Target, a DUF4116 domain-containing protein from Eubacteriales: MPERPEVIKMRENAHDRQYVLENVSKEGGLLDYAGEEMKDDREIALAAVHNNPEALEYVSDRLKADREIVYDSVSEVGWTYCYAKENLLNDKELLMAGLKKTGQILYFASPEMRDDKEVVMLAATNKPIIIKFASGRLREDKEIGLSAMKSNKNCYEFLGPSLKQDEDILAIKNG

Starting design, a 77-residue minibinder: ETEAEIDLEEMRRLIEEIRSIGELNLETVRKAFKLRRRAKNILERMAKEEGDPEAVEKAKKLFEEFLEAFEELFESN

The site is mostly helical. The target presents an aromatic-rich surface (W79, C82, Y83, T102, Q104, Y107, F108), the acidic E54 and E57, and the basic K127 and K132. The binder meets it with helix 2, the preceding loop and the end of helix 3. All structures and binding outcomes here are computed, not measured. Each round edits the best design so far, the parent sequence, and substitutions always refer to the binder.

Round 1 makes L26T and E75G. L26 rests against target F108, while E75 only grazes target K132 and N154. Predicted affinity is essentially unchanged, so the parent stays. Both new residues make only marginal contact, and binder K34 leaves target W79. Neither original side chain seems essential.

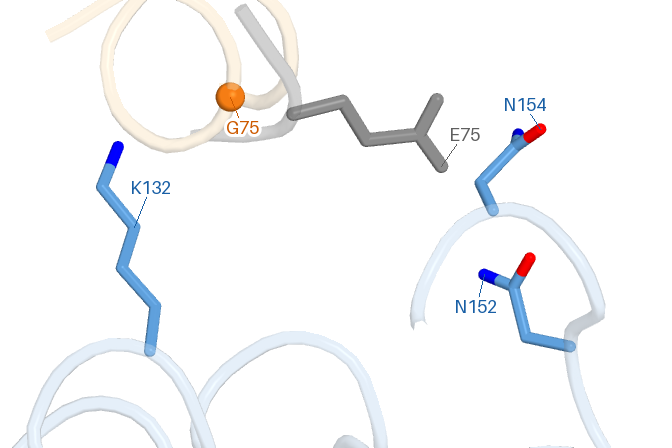
E75G near target K132, N152 and N154, with the old side chain gray, the new one orange and the target blue. Each close-up shows one of several predicted models, with close polar atoms joined by dashes; the text follows the consensus of the predictions, so the two can differ.

Round 2 combines F74W, E75D and S76N. F74 lies against target Q104 and hydrogen-bonds through backbone to K132, E75 is peripheral, and S76 has no stable contact. The set is computed to be favorable and becomes the parent sequence. W74 keeps the old contacts and adds target I130 and F133, while D75 just brushes target I129, N76 stays clear, and binder R30 loses target Y83. The larger indole plausibly covers more hydrophobic surface, though its effect is not isolated.

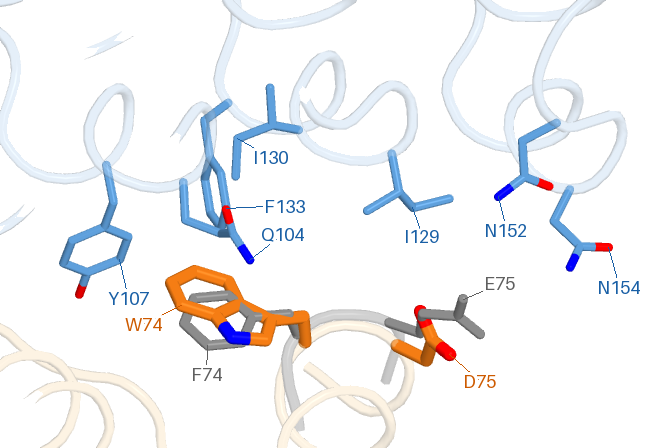
F74W and E75D among target Q104, Y107, I129, I130 and F133.

Round 3 tries L26P, replacing the leucine on target F108. Predicted affinity holds level, and the substitution is not kept. P26 sits against target Y107 instead, and binder R30 loses its hydrogen bond to the backbone of target C82. Proline is probably tolerated because this is the start of helix 2, where the backbone NH is not needed for a helical hydrogen bond.

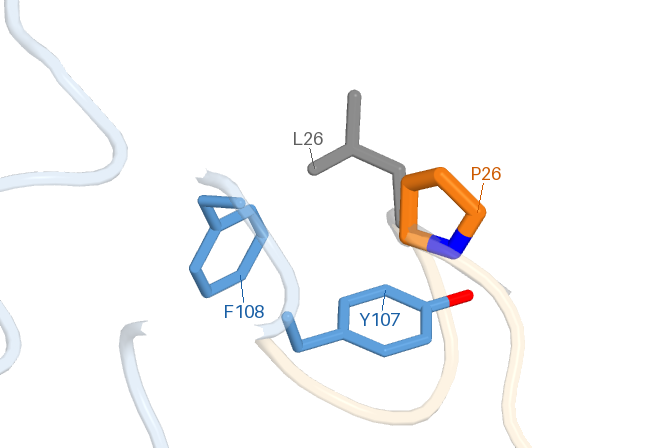
L26P beside target Y107 and F108.

Round 4 pairs N25T with V29A. N25, in the loop, skims target Y107, and V29 contacts both Y107 and F108. Predicted affinity is higher, and both carry forward. The new residues keep those same contacts, but binder L24 now lies against target Y107 and F133, and L26 against Y107, while W74 loses target I130 and F133. A smaller residue at 29 may let this end of the helix settle closer, although T25 could also contribute.

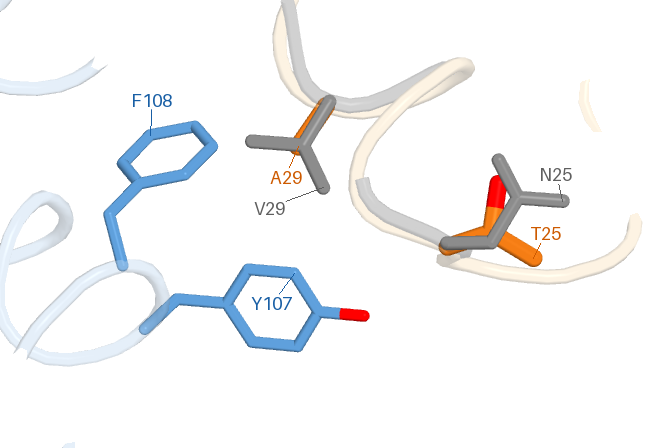
V29A and N25T next to target Y107 and F108.

Round 5 brings L24S and F70N. L24 has a backbone hydrogen bond to target Y107 and leans on Y107 and F133, whereas F70 hardly reaches target Q104. The pair is computed to be strongly unfavorable and is dropped. The binder can no longer be placed reliably on the target. Both substitutions replace a hydrophobic group with a small polar one, which could cost interface contact, the binder's own packing, or both.

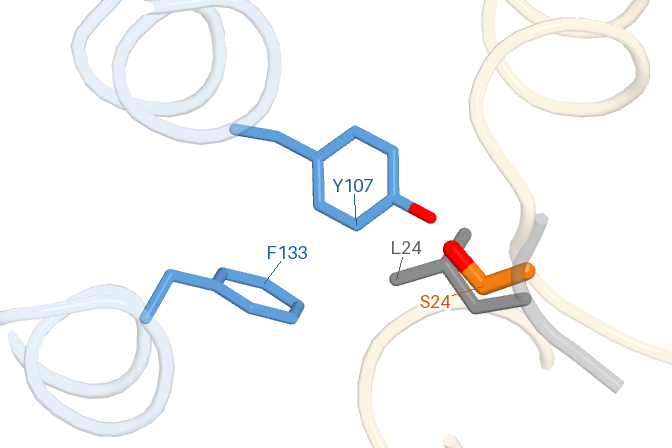
L24S with target Y107 and F133.

Round 6 tests I6Y in helix 1, where I6 has no lasting target contact. The computed effect is neutral, and the parent stands. Y6 makes no contact either, as expected so far from the site.

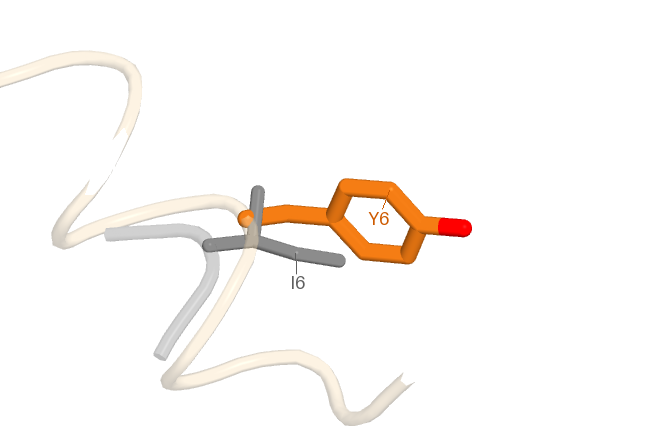
I6Y, with no target residue close enough to draw.

Round 7 joins L26P to R37Q. L26 now contacts target Y107 and F108, with a backbone hydrogen bond to Y107, and R37 forms a salt bridge with target E54. This combination has higher predicted affinity and takes over as the parent. P26 touches only Y107. Q37 gives up the salt bridge but stays against E54, and adds both contact and a hydrogen bond with target W79. Target F133 passes from binder L24 to W74. Since L26P alone was neutral in an earlier parent, Q37 is the likelier contributor, perhaps because its shorter amide suits the edge of W79, but it is never tested alone.

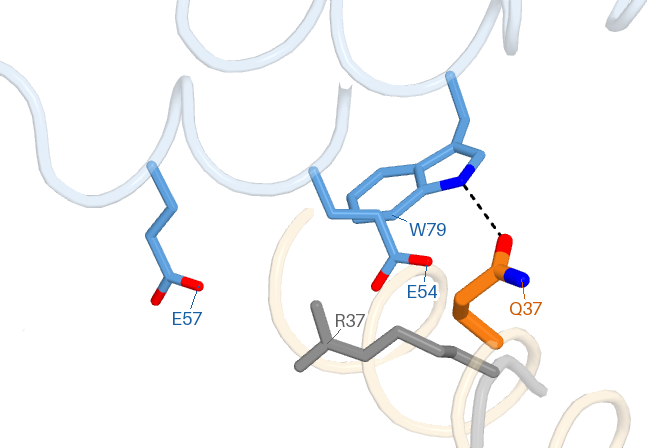
R37Q among target E54, E57 and W79.

Round 8 introduces R30W and R36P. R30 hydrogen-bonds to the backbone of target C82 and lies along C82, Y83 and F108, while R36 is only loosely near target W79 and T102. Predicted affinity falls sharply, and the pair is discarded. No dependable binding geometry emerges. A proline in the middle of helix 2 probably distorts it, and a rigid tryptophan may be unable to mimic the flexible arginine. Either could be enough.

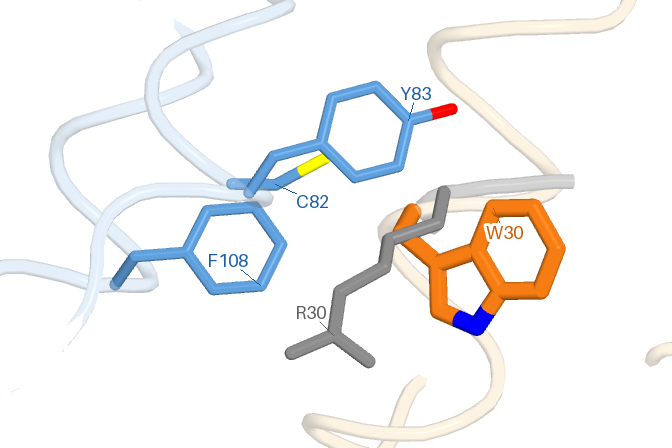
R30W facing target C82, Y83 and F108.

Round 9 makes F33Y and N41E. F33 nestles among target W79, T102, Q104 and F108, and N41 grazes target E54. The result is computed to be very unfavorable, leaving the parent in place. Again the complex is too uncertain to read contacts from. The tyrosine hydroxyl may not fit a snug pocket, and E41 would put a negative charge near target E54, but the two effects cannot be separated.

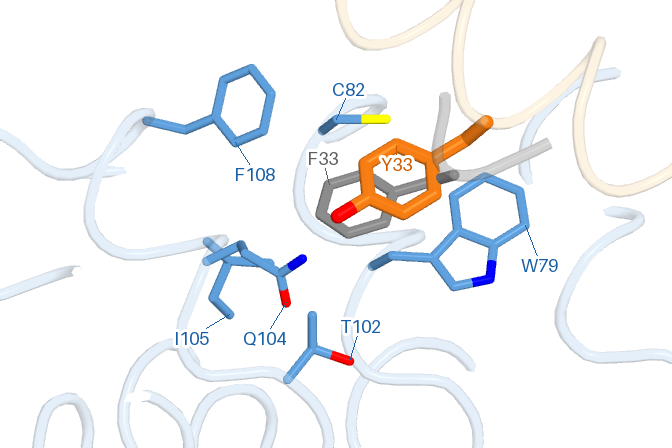
F33Y surrounded by target W79, C82, T102, Q104, I105 and F108.

Round 10 is the single substitution F70Y, at a helix 3 position that makes only glancing contact with target Q104. Predicted affinity rises, and Y70 joins the parent sequence. It is just as marginal against Q104, so the contacts do not explain the gain.

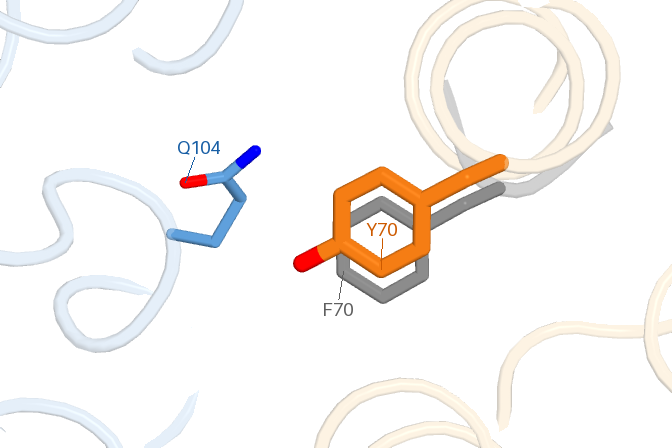
F70Y near target Q104.

Round 11 combines F33I and D75Q. In this parent, F33 touches target W79, C82, T102, Q104, I105 and F108, and D75 has a salt bridge to target K127 and a backbone hydrogen bond to K132. Much lower predicted affinity follows, so neither is retained. I33 reaches only W79 and F108. Q75 keeps the hydrogen bond but trades the salt bridge for contact with target I129, N154 and F158, and binder N77 gains a backbone hydrogen bond to target K132. These additions apparently cannot offset an underfilled pocket, the lost charge pair, or both.

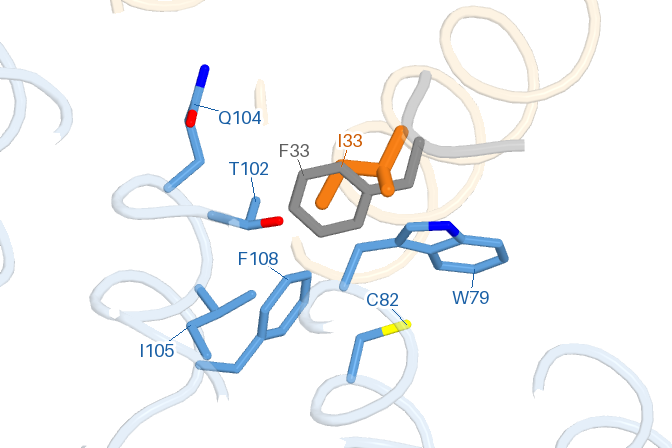
F33I among target W79, C82, T102, Q104, I105 and F108.

Round 12 tries L24A with Y70Q. L24 contacts target Y107 and holds the backbone hydrogen bond to it, and Y70 skims target Q104. These substitutions are computed to be heavily unfavorable and are set aside. No trustworthy complex is modelled. As in round 5, position 24 shrinks while position 70 loses its ring, so bulk seems to matter at one or both.

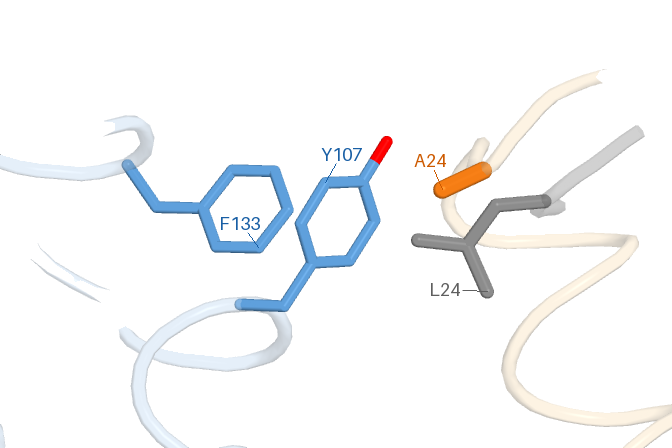
L24A beside target Y107 and F133.

Round 13 makes P26E and Y70F. P26 rests on target Y107, and Y70 is at the fringe of target Q104. Predicted affinity is lower, and the parent is kept. E26 shifts to target F108, and F70 remains marginal. Binder Q37 gains a hydrogen bond to target E54, but F33 loses target C82 and I105, and W74 loses I130. Reversing the favorable F70Y could account for the decline, though a carboxylate against an aromatic face may add to it.

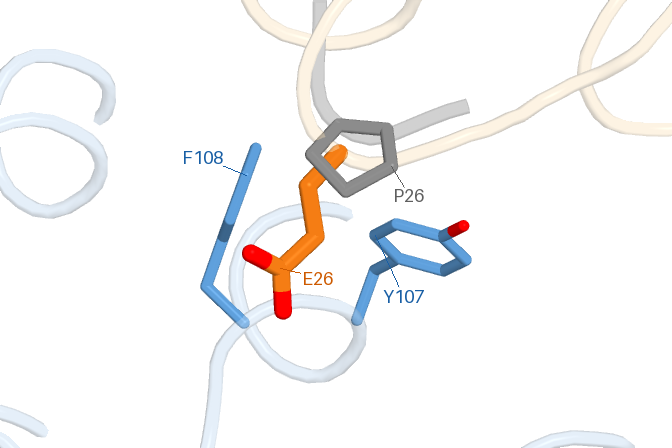
P26E near target Y107 and F108.

Round 14 pairs E3K with L24I. E3, in helix 1, has no steady partner on the target, while L24 makes its usual contact and hydrogen bond with target Y107. Predicted affinity is about the same, so the parent continues. K3 stays clear, I24 keeps the Y107 contact without the hydrogen bond, and binder W74 loses target I130. A hydrophobic side chain of similar size appears sufficient at 24.

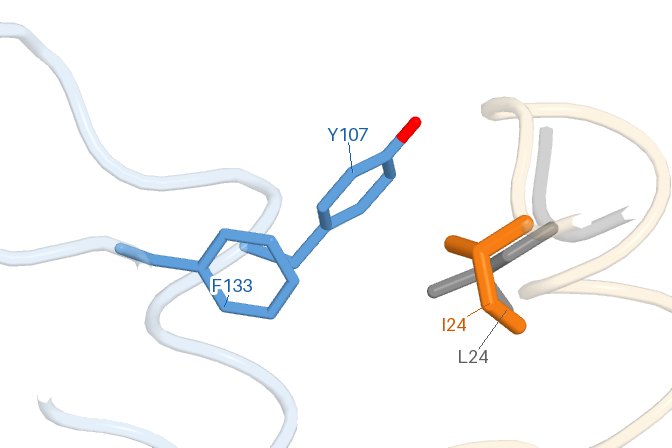
L24I with target Y107 and F133.

Round 15 takes E3K by itself, reversing a charge that makes no stable target contact. It is computed to be neutral and is not adopted. K3 also finds no partner, which fits a position outside the interface.

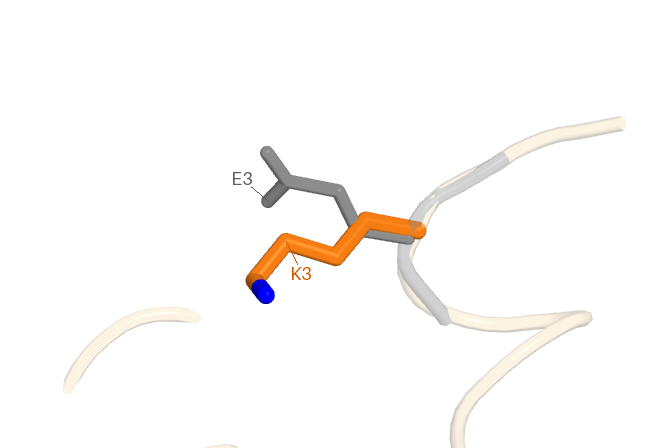
E3K, with no target residue near enough to show.

The best design overall comes from round 10 and carries N25T, L26P, V29A, R37Q, F70Y, F74W, E75D and S76N. Its predicted affinity is far higher than the starting design's, and its interface is modelled with confidence.

Final design: ETEAEIDLEEMRRLIEEIRSIGELTPETARKAFKLRQRAKNILERMAKEEGDPEAVEKAKKLFEEFLEAYEELWDNN

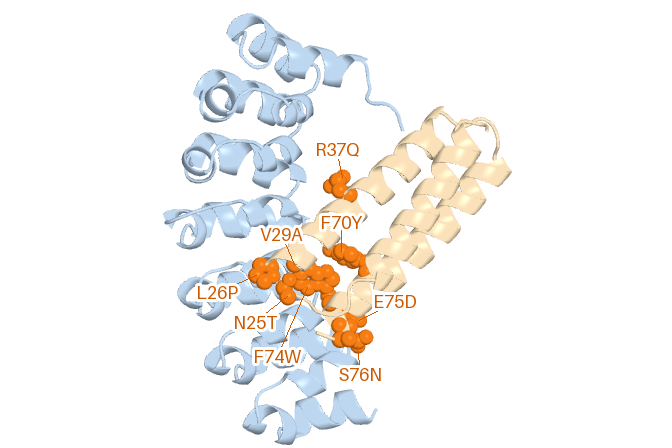
The final complex, with the target pale blue, the binder pale orange and side chains that differ from the start as orange spheres.

For this target, the predictions favor a hydrophobic center on the binder. F33 fills the pocket between target W79, C82, T102, Q104, I105 and F108, and W74 covers target Q104, Y107, I130 and F133. Target Y107 and F108 suit leucine or isoleucine at binder position 24 and a small alanine at 29. Position 26 is more permissive, accepting leucine, threonine or proline. Tyrosine is preferred to phenylalanine at 70, for reasons the contacts leave open.

Around that center, the favored design matches polar partners. Binder R30 hydrogen-bonds to the backbone of target C82, and Q37 to target W79. Binder K34 pairs with target E57, and binder E71 and D75 with target K127.

The predictions argue against replacing F33 or R30, shrinking residue 24, removing the ring at 70, neutralizing D75, putting proline in the middle of helix 2, or adding an acid at 26 or 41. Each of these warnings comes from paired substitutions, so individual blame remains uncertain. The substitutions tried in helix 1 make no appreciable computed difference.